Designing a minibinder against a surface-adhesin protein E-like domain

The target is a surface-adhesin protein E-like domain-containing protein from Cellvibrionales: MKTLTKIFMLVIVLMFTSSSFSAWTKVKKIDDGTVYYVDFKSIKKQGGYSYFWALSDSPKACIHGHLSGKIYKKVDCMLMRYQDLRFINYKQPMGLGPEDRESYYSPKNHDWKYPKPNSSSEATLKAACGE

The starting design is a minibinder of 72 residues: METIEDYVKKMEKIIKEIKKADDFEEFQERRRKLGNQLDKLKALDPNSPKVKKYEKRLRKIFKELYEKLRNQ

Predicted complex (target, then binder):
């Protein structure tokens, strides 16, 4: 019993070790094959909000040739609401290669979004907020 | 011009409505309204002990209600 517990605890610890300086953790896959990730190392807490990078990675390119995108999110974990502050698109998977296109949104002029149950946004916020 | 106390009174009213919500749509509408009042309160005095106290209280209330109602 105690020996198995030590082995189990050791395996759990090894599963949490990062293999890179930017580690994408999968949080949801949706029906079209798009997978959503969070970079937990990027999480910064400031002013009662959490700020972090999320990633979408799609098996099919969008109309503009993008296969993946990084999204910088401002999250209110208390009310489970978010703002998308920066969007960076990539023609390669997993946010690799040169930036192809990016957008910025001002926090002062950006409405809060409230994720629907079972959405990729809900999964992203729950993961980043430690749910 | 509204004071901190004015926003607190509005938030308390909305919290009572949230506790009575029967479905996720009603909860979501009330949550949006509460978020708007909280944003205005934080803009007046972001480091107020009252703001921090409210944030702790809301965290406790919403964790239970959110999970209960989203699973309906």

The site on the target is made largely of loops, which present the nonpolar side chains of M78, L79 and P117 and the rings of W112 and Y114. Its strands contribute Y49, D76 and R81, and its helical part adds the charged E122 and K126. The binder meets this surface with its second and third helices.

Every structure here, and every gain, loss or tie in binding, is a computational estimate rather than a measurement. Each round mutates the baseline, meaning the best design so far, and is compared with it.

We begin with K42W and R70W. On the binder's second helix, K42 hydrogen-bonds to target Y49. On its third, R70 rests on target P117, hydrogen-bonds to N118 and forms a salt bridge with E122, though it lies near the positive K126. If both become tryptophan, is binding predicted to drop?

Yes, it is predicted to drop. The new rings lie against target G48 and P117, but the polar bonds of both old residues are gone, as is the salt bridge from binder E67 to target K126. Nonpolar contact probably fails to repay these losses, though neither mutation can be blamed alone.

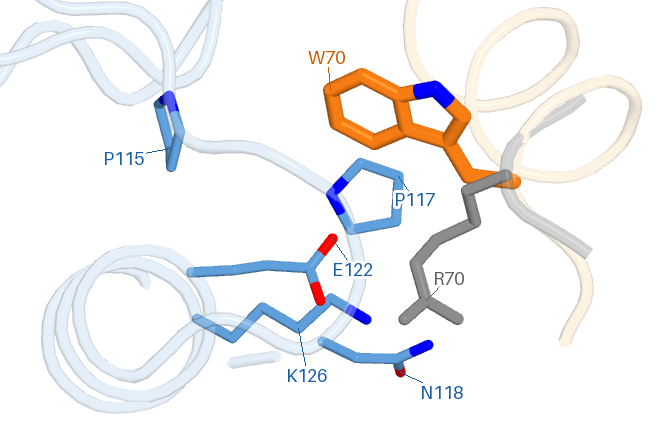
R70W near target P117, N118, E122 and K126, with the old side chain in gray, the new one in orange and target residues in blue. In every panel, a dashed line is a polar contact in that particular model; a bond that most other predictions lack is treated as absent in the text.

The next round pairs R32E with R70H. Binder R32, on the second helix, leans on target Y114, while R70 reaches target P117, N118 and E122. Is this pair bad news for binding?

Yes, predicted binding suffers. E32 still touches target Y114, and H70 hydrogen-bonds to target E122, but the salt bridges to E122 and K126 disappear. Histidine, shorter and mostly neutral, may be a poor substitute for arginine, although the charge reversal at 32 could also contribute.

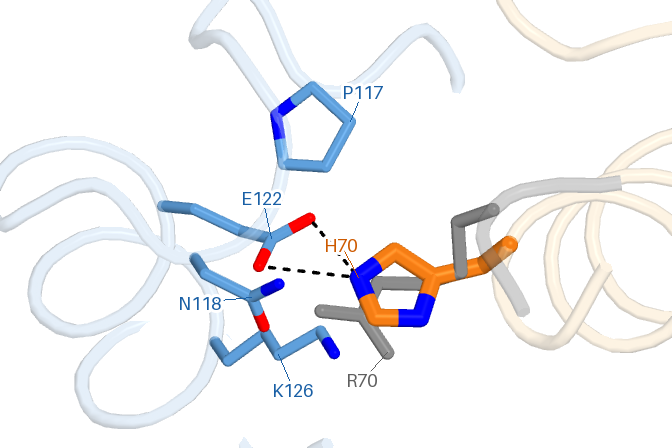
R70H with target P117, N118, E122 and K126.

E25D shortens an acidic side chain on the binder's second helix that has no lasting contact with the target. Is this variant an upgrade or a downgrade?

It is a predicted upgrade, and E25D enters the baseline. D25 makes no lasting contact either, so the interface contacts do not explain the gain.

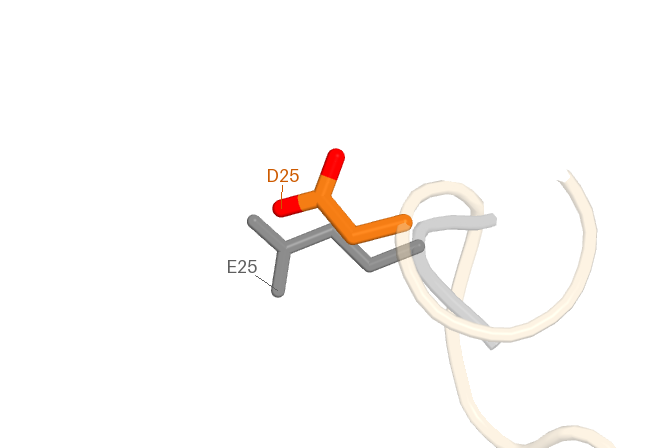
E25D, with no target residue close enough to be drawn.

Binder G35, on the second helix, hydrogen-bonds to target R81 through its backbone. Assume G35D gives it an acidic side chain. Is binding expected to fall?

Yes, it is expected to fall. D35 touches target Y114 and hydrogen-bonds to it, but binder Q28 loses that same ring, binder D39 loses its bond to target W112, and binder R70 leaves target P117. A side chain here may nudge the helix out of a close fit that glycine allows.

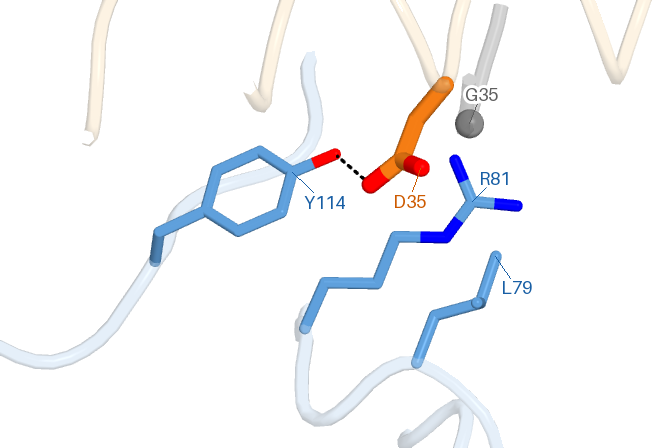
G35D with target L79, R81 and Y114.

Now take K42Q with R70M. In the baseline, K42 lies against target Y49 and hydrogen-bonds to it and to the G47 backbone, while R70 engages target P117, N118 and E122. Does removing both charges hurt?

Yes, predicted binding suffers badly. Q42 keeps a bond to target Y49 and M70 stays on target P117, but the links to G47, N118 and E122 vanish, along with the bridge from binder E67 to target K126. Methionine seems to replace only the nonpolar stem of arginine, though its share of the damage cannot be separated from that of K42Q.

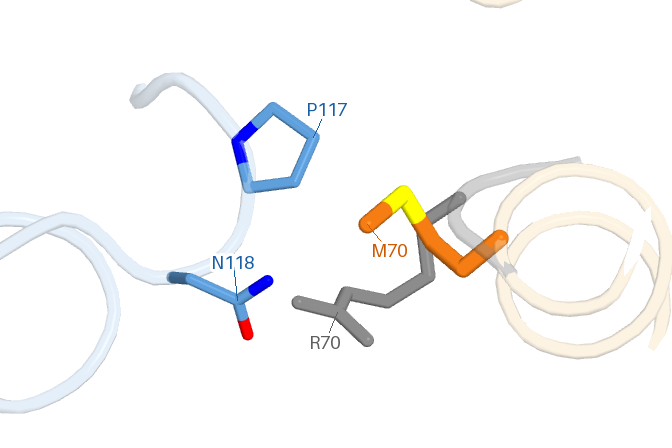
R70M beside target P117 and N118, with the old binder laid onto the new pose.

Another round combines L38A and K42W on the second helix. L38 sits against target M78, and K42 reaches target G47 and Y49. For binding, is this a step up or a step down?

It is a predicted step down. W42 spreads over target G47, G48, Y49 and M78, while A38 only grazes target M78 and R81. New contacts also appear nearby, but they may not make up for losing the leucine's bulk and the lysine's hydrogen bonds.

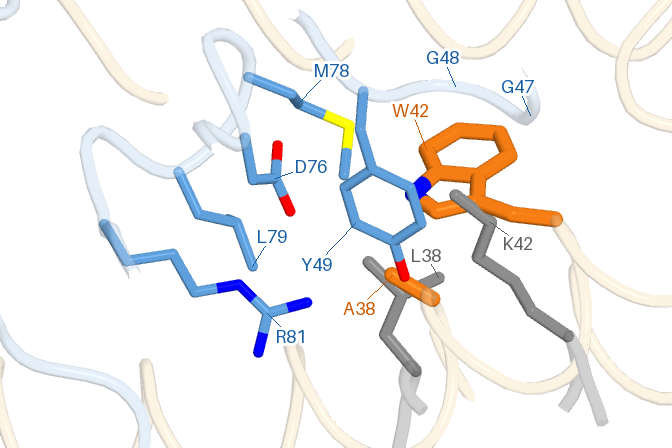
K42W and L38A with target G47, G48, Y49, M78 and R81.

Suppose R32A and K42R are introduced together. R32 rests on target Y114, and K42 bonds to target Y49 and the backbone of G47. Is binding predicted to weaken?

No, it is predicted to strengthen, and both mutations join E25D in the baseline. A32 still touches target Y114. R42 lies along target G48 and Y49, bonds to the G48 backbone and forms a salt bridge with D76, despite the like charge of R81 nearby. Binder L38, D39 and F62 also gain contacts. Arginine's longer reach to the acid is a plausible cause, but this round alone cannot divide the credit.

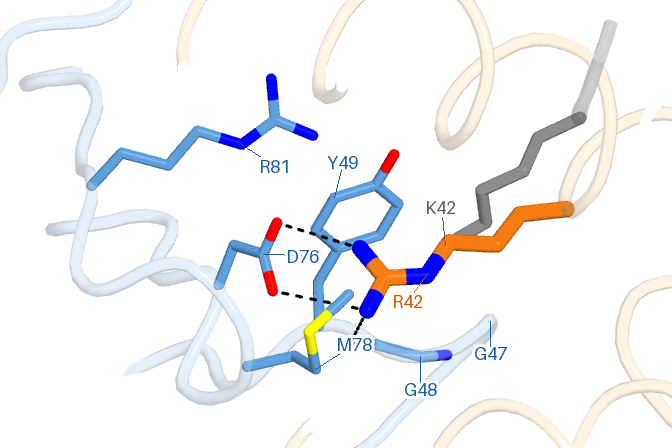
K42R with target G48, Y49, D76 and R81.

L44I moves the branch point of a second-helix side chain that makes no persistent contact with the target. Is that bad news for binding?

No, the prediction is neutral, and the baseline keeps L44. I44 also stays out of the interface, so this conservative swap probably changes little that the target encounters.

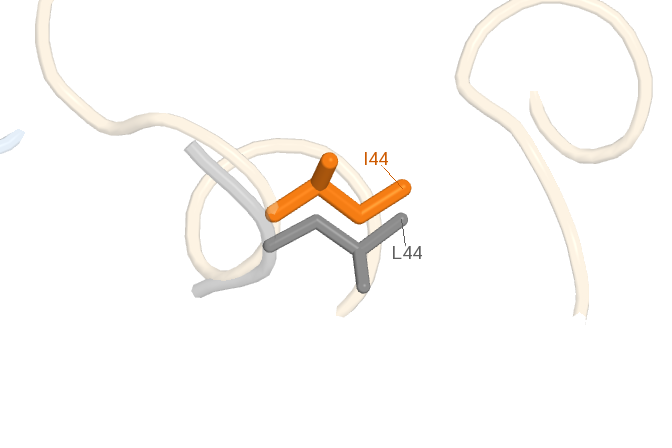
L44I, with no target residue near enough to show.

Binder Q28, on the second helix, lies against the ring of target Y114. Would Q28M be an upgrade or a downgrade?

It is computed to be a downgrade. M28 only brushes target Y114. Methionine is more hydrophobic than glutamine, but its flexible chain apparently does not settle on the ring.

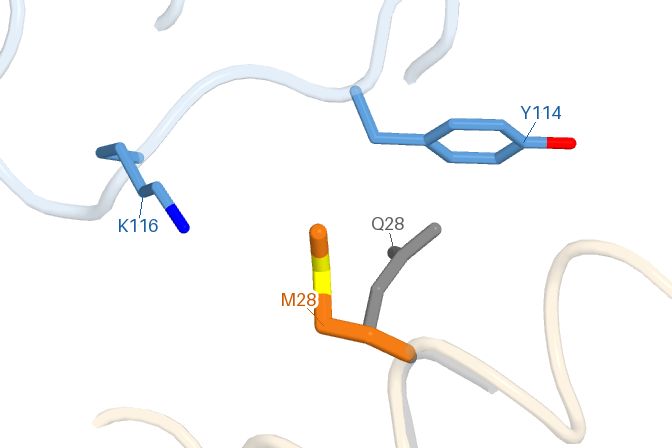
Q28M with target Y114 and K116.

Assume instead that Q28F replaces the same glutamine beside target Y114. Is binding predicted to drop?

Yes, it is predicted to drop sharply. F28 does meet target Y114, but binder L38 and F62 lose their hold on target M78, which binder E55 now touches. A large, rigid ring may fit here only by shifting the binder across the rest of the site.

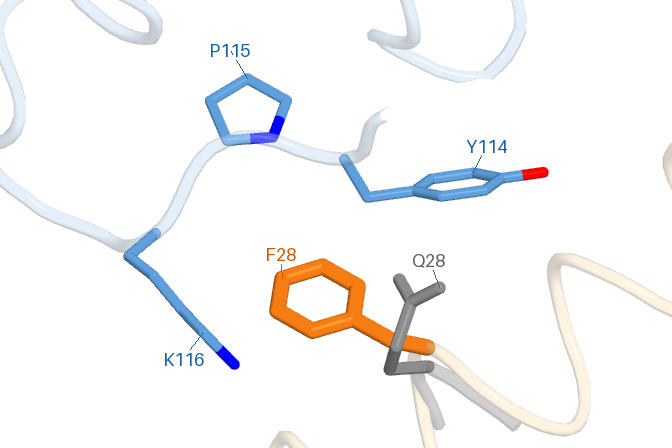
Q28F with target Y114, P115 and K116.

On the binder's third helix, F62 covers target M78 and L79. F62Y adds a hydroxyl to its ring. Does that spell trouble for binding?

Yes, modelled binding weakens. Y62 stays on target L79 and hydrogen-bonds to its backbone, but leaves M78. Binder R31 loses its own bond and packing with target L79, and binder A32 parts from target Y114. The hydroxyl seems to compete for a backbone partner that was already satisfied.

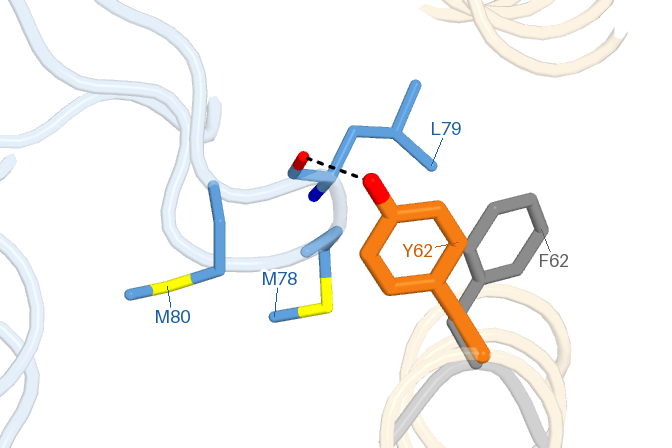
F62Y with target M78, L79 and M80.

The neighboring binder residue, K63, forms a salt bridge with target E131. Is K63A a move up or a move down?

Neither: the prediction is a sideways move, and K63 stays. A63 has no stable contact with the target, which suggests that the bridge adds little. Charge pairs open to water often gain little over being solvated separately.

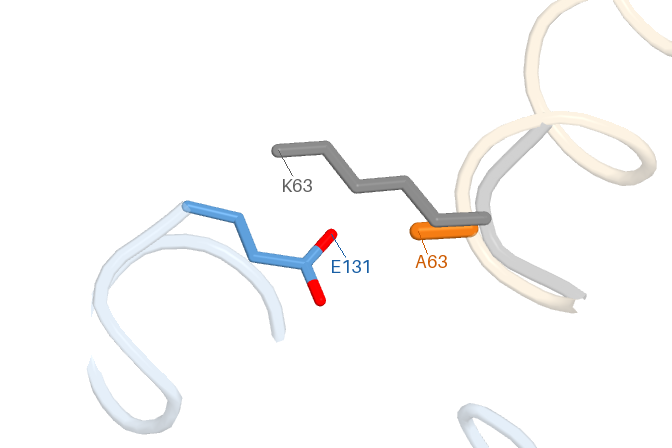
K63A with target E131.

Consider F62W together with E67T, both on the third helix. F62 presses on target M78 and L79, and E67 pairs with target K126. Should we expect binding to decline?

Yes, a decline is predicted. W62 touches target L79 and bonds to the M78 backbone, but no longer packs against that methionine. T67 does not hold the target, and binder R59 loses a bond to the backbone of target C129. The larger ring, the missing salt bridge or both could be responsible.

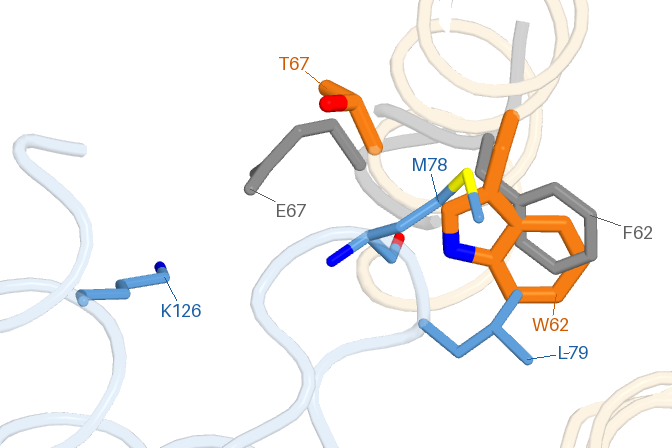
F62W and E67T with target M78, L79 and K126.

R42K restores the original lysine while leaving binder A32 in place. R42 currently contacts target G48 and Y49 and pairs with D76. Is going back bad news?

Yes, predicted binding suffers. K42 makes a hydrogen bond to target Y49 but does not engage D76 or G48, and binder G35, L38 and D39 lose contacts too. This round isolates position 42 and shows that arginine is favored in its own right. Since both residues are positive, its reach and broad hydrogen-bonding tip are the likely reasons.

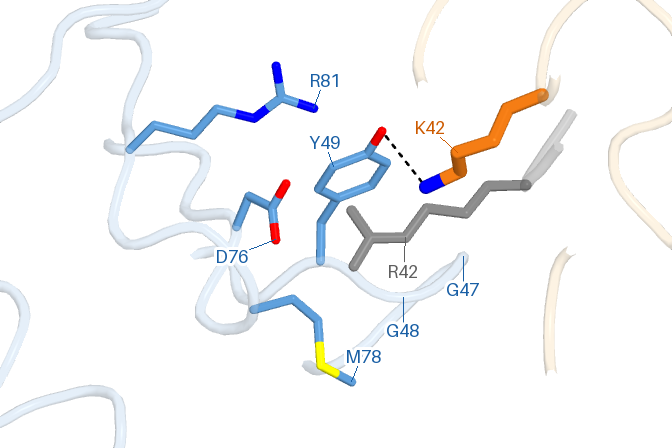
R42K with target G48, Y49, D76 and R81.

Binder D39, on the second helix, forms a salt bridge with target R81 and hydrogen-bonds to Y49 and W112. D39E lengthens it by one carbon. Is that an upgrade or a downgrade?

It is a predicted downgrade. E39 keeps target R81 and W112 but loses Y49, while binder Y66 picks up target M80. The shorter aspartate probably places its carboxylate better among these partners.

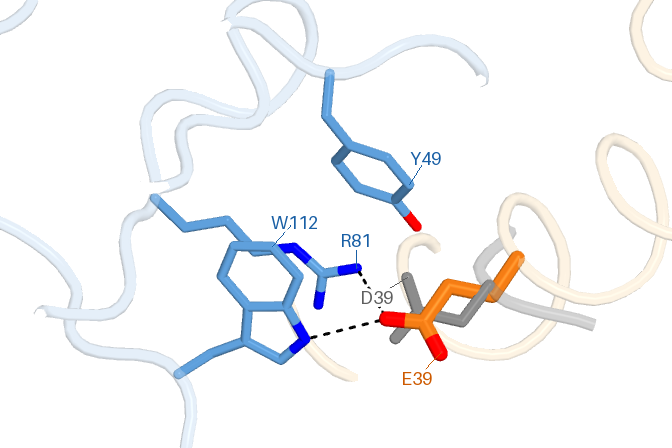
D39E with target Y49, R81 and W112.

Suppose Q28L puts leucine where the binder's glutamine rests on target Y114. Is binding predicted to fall?

No, it is predicted to rise, and Q28L joins the baseline. L28 sits against target Y114 and binder Y66 gains contact with target M80, although the backbone bond from binder G35 to target R81 is lost. Compact, branched leucine may offer the ring a nonpolar surface without methionine's flexibility or phenylalanine's bulk.

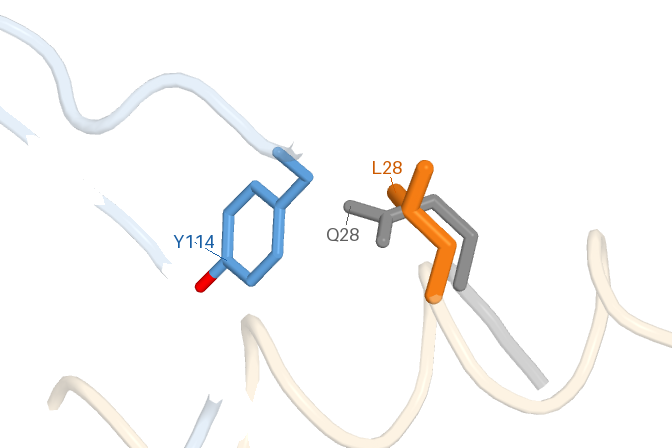
Q28L with target Y114.

The best design overall carries E25D, Q28L, R32A and K42R. It has a confidently modelled interface and is predicted to bind far better than the start: METIEDYVKKMEKIIKEIKKADDFDEFLERRAKLGNQLDKLRALDPNSPKVKKYEKRLRKIFKELYEKLRNQ

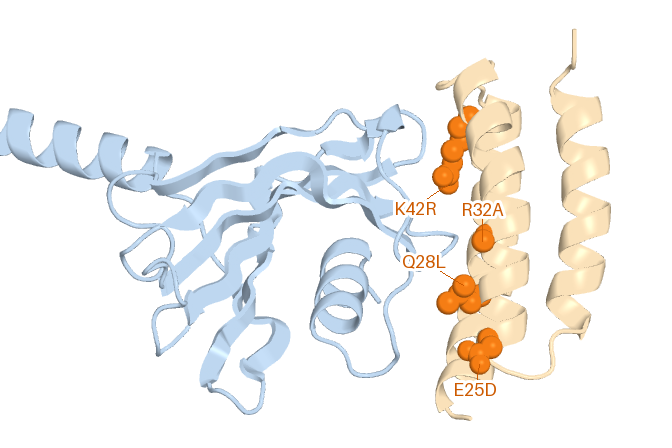
The final complex, with the target in pale blue, the binder in pale orange and the side chains that differ from the start as orange spheres.

What does this target want from a binder? The predictions favor well-fitted nonpolar side chains over its loops: binder L38 and F62 on target M78 and L79, binder L58 and R59 against target M78, and binder F24 on target P117. At target Y114 they favor leucine at binder position 28 and accept alanine at 32, while binder R31 links that ring to the backbone of target L79.

Among the binder's polar positions, the predictions favor aspartate at 39 for target Y49, R81 and W112, and arginine at 42 for target G48 and D76. They also support keeping binder E67 and R70 opposite target K126 and E122, although those positions change only in paired mutations. Binder D25 is favored for no visible reason, and K63 appears dispensable.

The predictions argue against methionine and especially phenylalanine at binder position 28, aspartate in place of G35, tyrosine at 62, and even the charge-preserving swaps to glutamate at 39 or lysine at 42. They favor side chains whose length and shape suit their own partners while leaving the main surrounding contacts in place.